The target is dephospho-CoA kinase from Planctomycetaceae, possibly a single domain of the protein, and the binder is an 80-residue helical miniprotein.

Target sequence: MDIPVISLIGGIGSGKSAISQELAKRYAVQVINADEVGHEVLHEPTVIQQLQESFGSEIINGEGQAVRPRIAALVFGETPEHRTNLKRLEDIVHPHIRSRVDHLIQQSIRSGSYDLIILDAALLLEAGWDQVCDLVFFVDVSEEIRLQRVTQNRNWSEEEFRKREFNQLSLVDKKTRAEYTIENNDDLSSAVDQLETYLKQHFQVNL

Starting binder sequence: NDDDDDEVDAEAMQRFFDPRFSEAEDEDDADEAYRRLRFLLKLLLDDGDDDDELERLLTIARRVFLRFMRRHRRRSRRRR

Predicted complex (target, then binder):
Amino acid sequence: MDIPVISLIGGIGSGKSAISQELAKRYAVQVINADEVGHEVLHEPTVIQQLQESFGSEIINGEGQAVRPRIAALVFGETPEHRTNLKRLEDIVHPHIRSRVDHLIQQSIRSGSYDLIILDAALLLEAGWDQVCDLVFFVDVSEEIRLQRVTQNRNWSEEEFRKREFNQLSLVDKKTRAEYTIENNDDLSSAVDQLETYLKQHFQVNL
Amino acid sequence: NDDDDDEVDAEAMQRFFDPRFSEAEDEDDADEAYRRLRFLLKLLLDDGDDDDELERLLTIARRVFLRFMRRHRRRSRRRR
Repeated sequence: MDIPVISLIGGIGSGKSAISQELAKRYAVQVINADEVGHEVLHEPTVIQQLQESFGSEIINGEGQAVRPRIAALVFGETPEHRTNLKRLEDIVHPHIRSRVDHLIQQSIRSGSYDLIILDAALLLEAGWDQVCDLVFFVDVSEEIRLQRVTQNRNWSEEEFRKREFNQLSLVDKKTRAEYTIENNDDLSSAVDQLETYLKQHFQVNL
Repeated sequence: NDDDDDEVDAEAMQRFFDPRFSEAEDEDDADEAYRRLRFLLKLLLDDGDDDDELERLLTIARRVFLRFMRRHRRRSRRRR
């Protein structure tokens, strides 16, 4: 039984979460947060064992958990050993994170409970999660409106907004990776209607 | 020259980040290396709250990446 796996990407303040929440009022939607999965993977016994084998017992605390700053000290640095350790870390964590996301998707499909899966990840493109999705949507909102939203809803200064947006992939890059664009400059209902129309057109789903 | 005023503790941070890009053969390889580096920085350093140190490192990493890409393009054009 196939159900769509989709993602929404866009700039800070574009309203991706609000669109997902509103769609979930109309349909049975499973949201999988891939960023939370990444942190959860670091607590898995198999991953902890592989991290300990690669980096030593110093990165494990008295409760048997990986201590992220200690790993960071071993992998970010100037020496050949730091570079080797960064590659080791990457080789350990990426397969486990991918496997866990795949498992959650399959578990959701097997449950029979959902019309749609939304893969929610701040680092979706960085981790290659767009390749897991059937469709990726870019949520297009003008910079002026996005700044207004974060100023009003998060108490951010313009400087904080621009710093954080500079540190993300550019909006041009994000839009290039999406099959469709949804405009969310006005009311939320209009944006959700656009998303629903594309889903019905592309997947022929009774949404 | 013109970038001297923009550097933070850039020499140390530049040495942290340059190895991820040194093996890149084209712009797509370097972009992927940068994306994976951003992922690992956030995975290890993001506490879920406002973390100024993480954002500072991301800013430096992006500046190092962009400088590398400009130099890579010049070398690529000359080899053609």

The site spans several target helices and the loops between them. Binder helix 2 lies along a largely hydrophobic surface that includes target L42, I71, F76, L89, V93 and I97. Helix 1 sits by target residues 76–83, and helix 3 by target R164, F166 and N167. All structures and binding effects here are model predictions, and experiments might show otherwise. Each round makes swaps in the incumbent, the best binder so far, and is judged against it.

Round 1 combines R35T, L37I and D46Y, and the variant is expected to be a weaker binder. In the starting design, helix 2 residue R35 rests against target E126 and L169, L37 grazes target F76, and loop residue D46 makes a backbone hydrogen bond to target R68. The variant cannot be placed reliably, so its contacts are unknown and no single swap can be blamed.

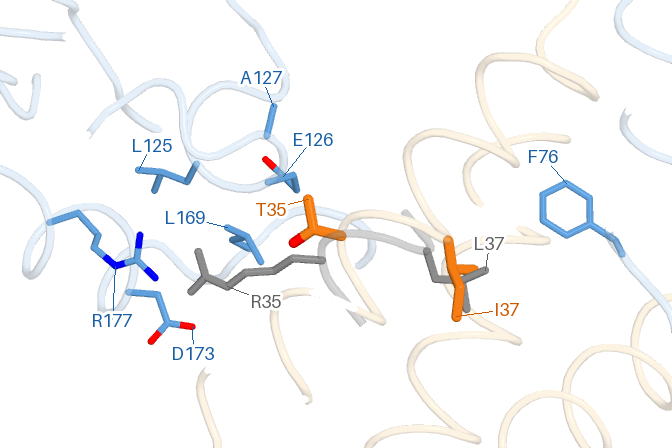
R35T and L37I are laid onto the earlier pose near target F76, E126, L169 and R177, with old side chains gray, new ones orange and target residues blue. Throughout, dashed lines are the polar contacts of just the one model drawn; the description keeps to bonds found in a majority of the models.

In round 2, L43A alone is expected to give a weaker binder. L43, on helix 2, nestles against target G38, L42 and V93 while making a backbone hydrogen bond to target R68. The alanine variant has no dependable pose, but a methyl group probably leaves this hydrophobic patch underfilled.

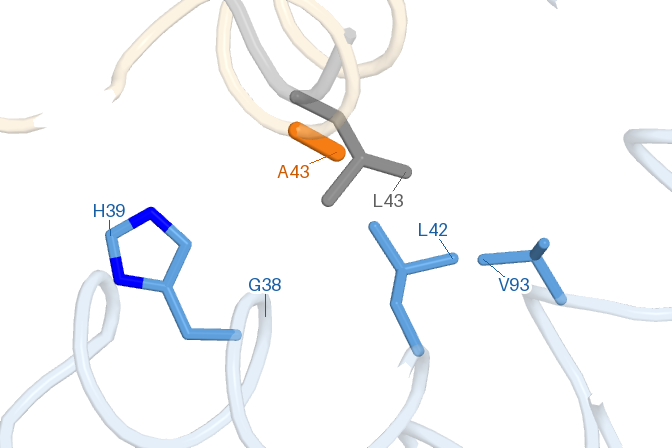
L43A is shown with target G38, H39, L42 and V93.

Round 3 brings R15H, D47W and R62F, and a much weaker binder is expected. R15 on helix 1 forms a salt bridge with target E78, loop residue D47 only brushes target R68, and R62 on helix 3 lies against target F166 and hydrogen-bonds to its backbone. The variant's placement is uncertain. Losing the arginines' polar interactions could explain the drop, as could the bulk of tryptophan.

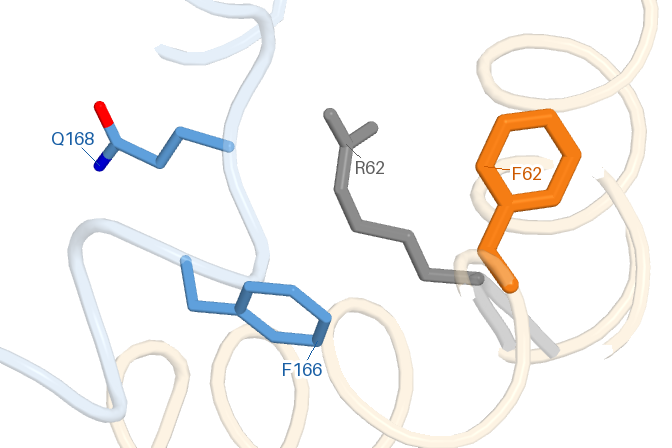
R62F is laid onto the earlier pose beside target F166 and Q168.

With Y34F, R36M and L43A, round 4 is expected to yield a much weaker binder. On helix 2, Y34 makes only glancing contact with target N167, as does R36 with target E90 and H94. No reliable pose emerges. Removing the leucine from target L42 and V93 already hurts by itself, and the other swaps may add to that cost.

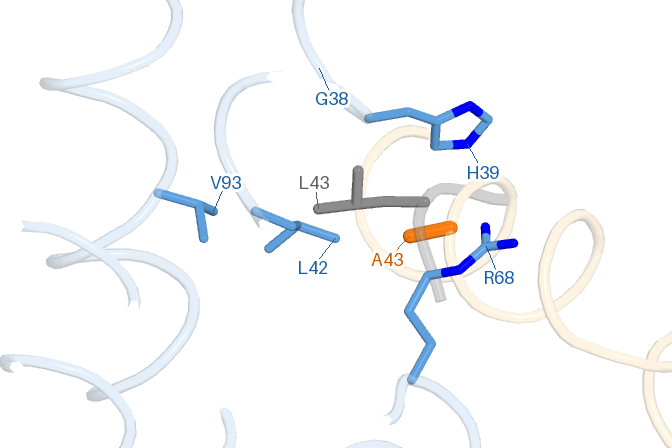
L43A is laid onto the earlier pose among target G38, H39, L42, R68 and V93.

Round 5 tests E55Q, which is expected to make a stronger binder and becomes the incumbent. E55, on helix 3, forms a salt bridge with target R164 and hydrogen bonds with target N167. Glutamine gives up the salt bridge but still lies against R164 and keeps the bonds to N167. Elsewhere, binder L66 gains contact with target F166, while binder R15 fits less closely against target E78. A neutral amide may be easier to bury here than a carboxylate, although the contacts do not establish this.

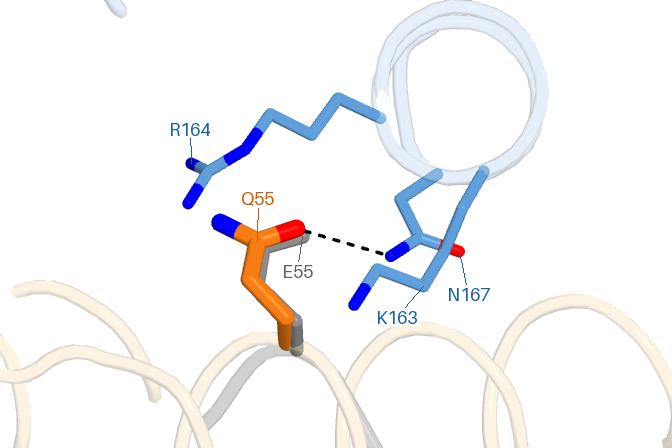
E55Q is shown with target K163, R164 and N167.

The round 6 variant, carrying L41V, L43M and L45M on helix 2, is expected to be a weaker binder. V41 still meets target F76. M43 keeps target L42 and V93 but loses G38, and M45 skims target A72 without the leucine's light touch on target R68. Binder D51 also comes near the like-charged target E160. A poorer hydrophobic fit is plausible, but the swaps cannot be separated.

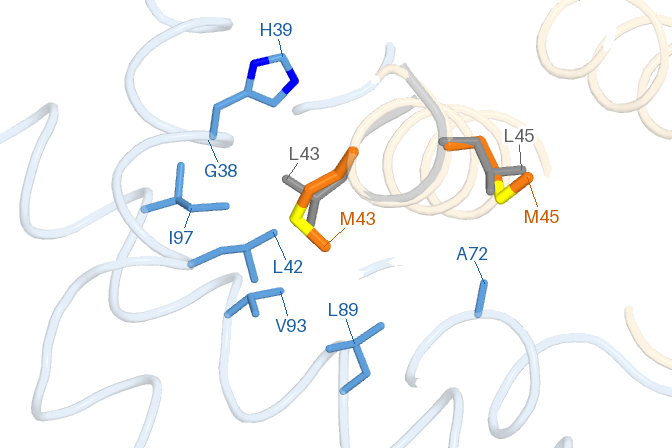
L43M and L45M are shown near target G38, L42, A72 and V93.

Round 7 makes the single swap L58Y, and the result is expected to be a much weaker binder. L58, on helix 3, sits against target N167. The variant has no trustworthy pose, but a rigid aromatic ring may be too large for this spot or may disturb the binder's own helices.

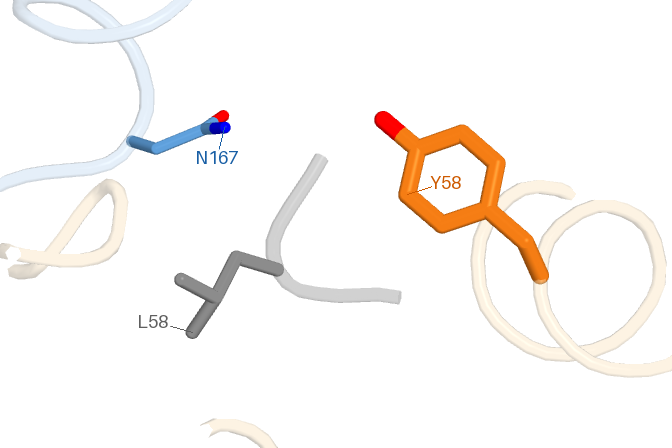
L58Y is laid onto the earlier pose next to target N167.

Round 8 introduces P19M, K42Y and D49E, and the variant, expected to be a much stronger binder, takes over as incumbent. On helix 1, P19 only brushes target R83, whereas M19 reaches target E78. Y42 on helix 2 keeps the lysine's contact with target L123, and loop position 49 has no steady partner before or after. Binder R15 settles back against target E78, and binder E23 gains a salt bridge with target R83. Removing proline may steady helix 1, and an aromatic ring may suit L123 better than a charged side chain, but neither effect is isolated.

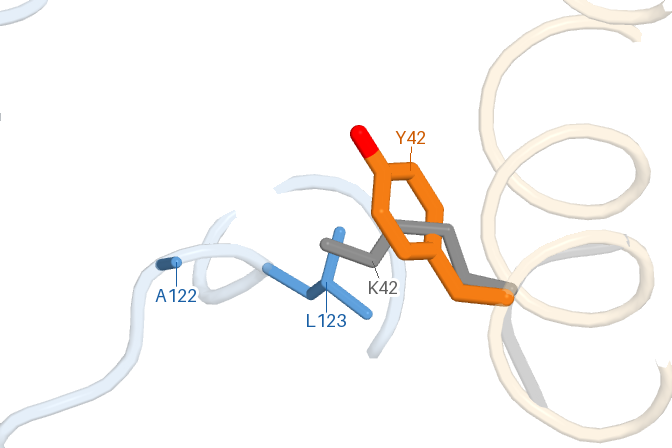
K42Y is shown with target A122 and L123.

In round 9, D46N and R62K are expected to leave binding about the same, so the incumbent stays. N46 loses the backbone hydrogen bond to target R68 and only grazes target H39. K62 preserves the arginine's interactions with target F166 and adds a hydrogen bond to the backbone of target Q168. The changes may offset each other, or each may matter little.

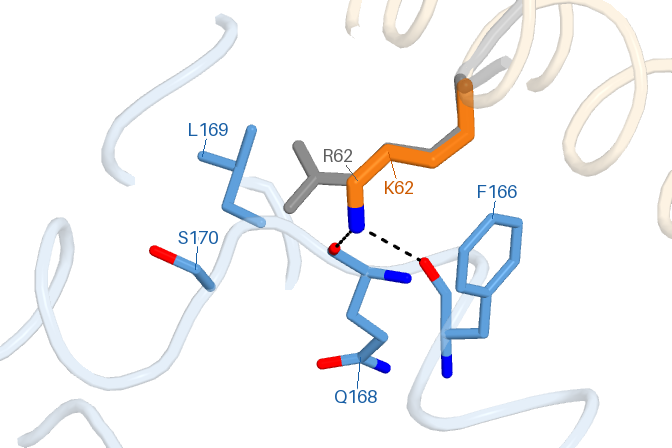
R62K is shown with target F166, Q168, L169 and S170.

Round 10 pairs M13F with F16Q on helix 1, giving what is expected to be a stronger binder and a new incumbent. F13 takes over the methionine's contact with target F76. Q16 stays against target F76 and G77, and adds hydrogen bonds to the backbone of target V75 and G77 that phenylalanine cannot make. Binder D6 now reaches target P69, and binder V8 reaches target A72 and F76, while some contacts at binder positions 19, 20 and 23 fade. The pair seems to match this loop well, offering a ring to F76 and an amide to the backbone.

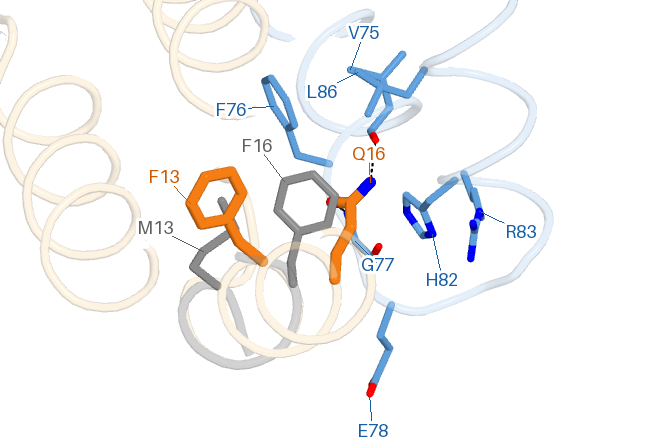
F16Q and M13F are shown near target V75, F76, G77 and E78.

From E23K, L44K and D46Y in round 11, a much weaker binder is expected. E23 supplies the salt bridge to target R83, L44 on helix 2 sits among target I71, A72, F76 and L89, and D46 makes a backbone hydrogen bond to target R68. The variant cannot be positioned with confidence. K23 would presumably repel R83 and K44 would put a charge in a hydrophobic pocket, so either could be responsible, as could Y46.

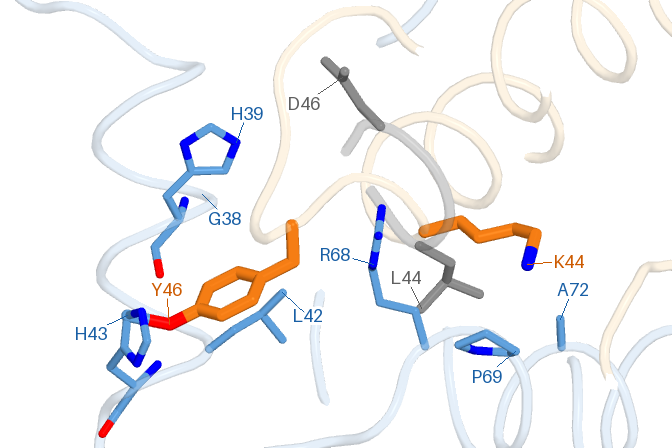
L44K and D46Y are shown near target H39, L42, R68, P69 and A72.

Round 12 combines M19Y, R35F and L44S, and this variant is expected to be a much weaker binder. Y19 leans on target R83 more fully than methionine does, though the salt bridge from binder E23 disappears. F35 keeps target E126 and L169 and also lies against target L125 and R177. S44 retains only target A72, losing I71, F76 and L89. The emptied pocket is the likeliest cause, and it would fit with round 11.

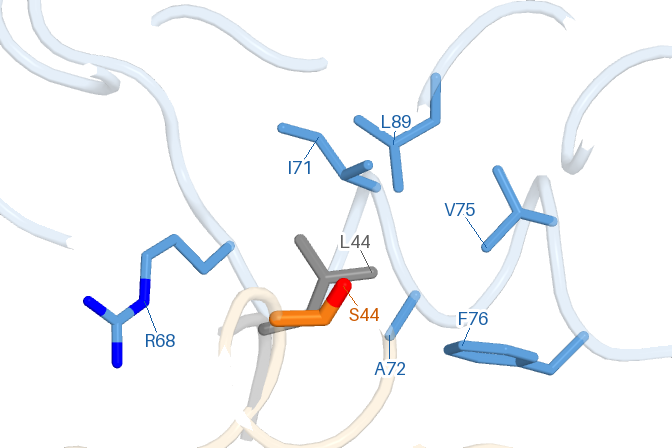
L44S is shown among target I71, A72, F76 and L89.

D31R and F39Y, the helix 2 swaps of round 13, are expected to give a comparable binder and are not kept. D31 has only a slight contact with target R177, whereas R31 forms a salt bridge with target D173. Y39 matches the phenylalanine's contacts with target H94, I97, L123, E126 and A127. Small losses elsewhere, including the bond from binder D46 to target R68, may cancel any benefit.

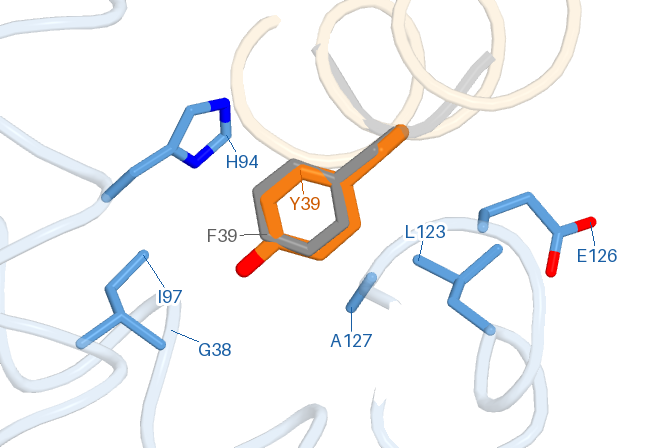
F39Y is shown with target H94, I97, L123, E126 and A127.

Round 14 isolates F39Y, and binding is expected to be essentially unchanged. The ring stays against target H94, I97, L123 and A127 but loses E126. The hydroxyl appears to be tolerated without earning a hydrogen bond, and the incumbent stands.

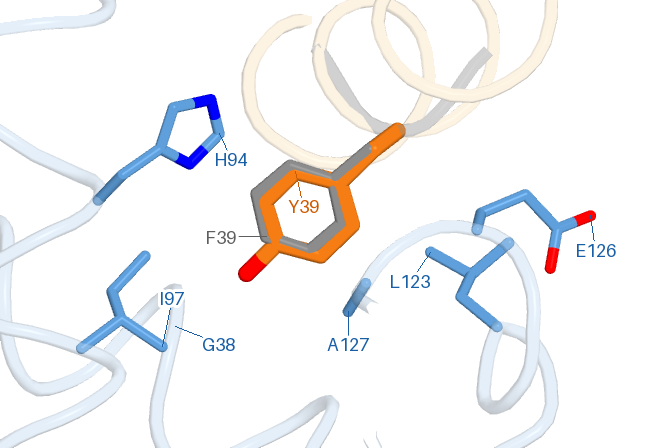
F39Y is shown beside target G38, H94, I97, L123 and A127.

Round 15 joins A12S to F39Y, and the variant is expected to be neither a stronger nor a weaker binder. S12, on helix 1, keeps the alanine's contacts with target G77 and E78 and adds a hydrogen bond to the E78 backbone. Y39 this time loses target H94. The new bond may do little more than replace one to water, and neither swap is carried forward.

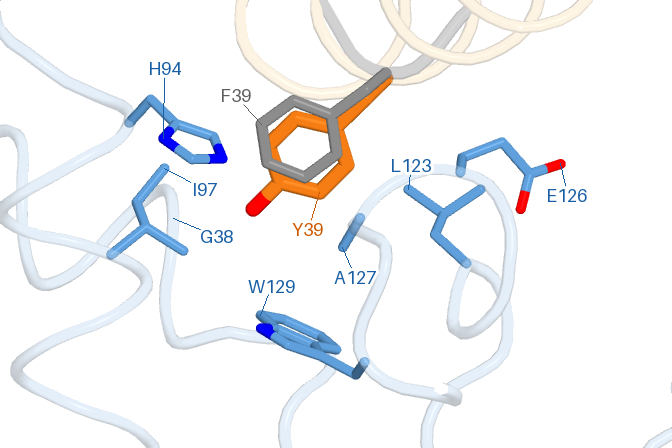
F39Y is shown near target I97, L123, E126, A127 and W129.

The best design is the round 10 incumbent, carrying M13F, F16Q, P19M, K42Y, D49E and E55Q. It has a confidently modelled interface and is expected to be a much stronger binder than the start.

Final binder sequence: NDDDDDEVDAEAFQRQFDMRFSEAEDEDDADEAYRRLRFLLYLLLDDGEDDDELQRLLTIARRVFLRFMRRHRRRSRRRR

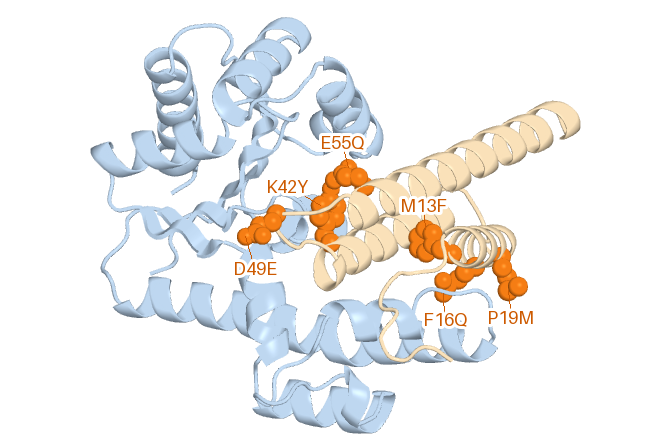
The final complex is shown with the target pale blue, the binder pale orange and the side chains that differ from the start as orange spheres.

The predictions favor a hydrophobic core on binder helix 2: leucine at 43 against target L42 and V93, leucine at 44 among target I71, F76 and L89, and either phenylalanine or tyrosine at 39 by target I97. On helix 3, they prefer glutamine to glutamate at 55 and leucine to tyrosine at 58, both beside target N167, and appear to accept arginine or lysine at 62. With the caveat that these swaps arrive in groups, they also favor tyrosine at 42 against target L123, methionine over proline at 19, and phenylalanine at 13 with glutamine at 16 around the target F76 loop. The modelled salt bridges from binder R15 and E23 to target E78 and R83 look worth keeping. The predictions argue against shrinking position 43, putting a ring at 58 and, less directly, making 44 polar or charged, and they show that an added salt bridge or hydrogen bond need not bring a gain.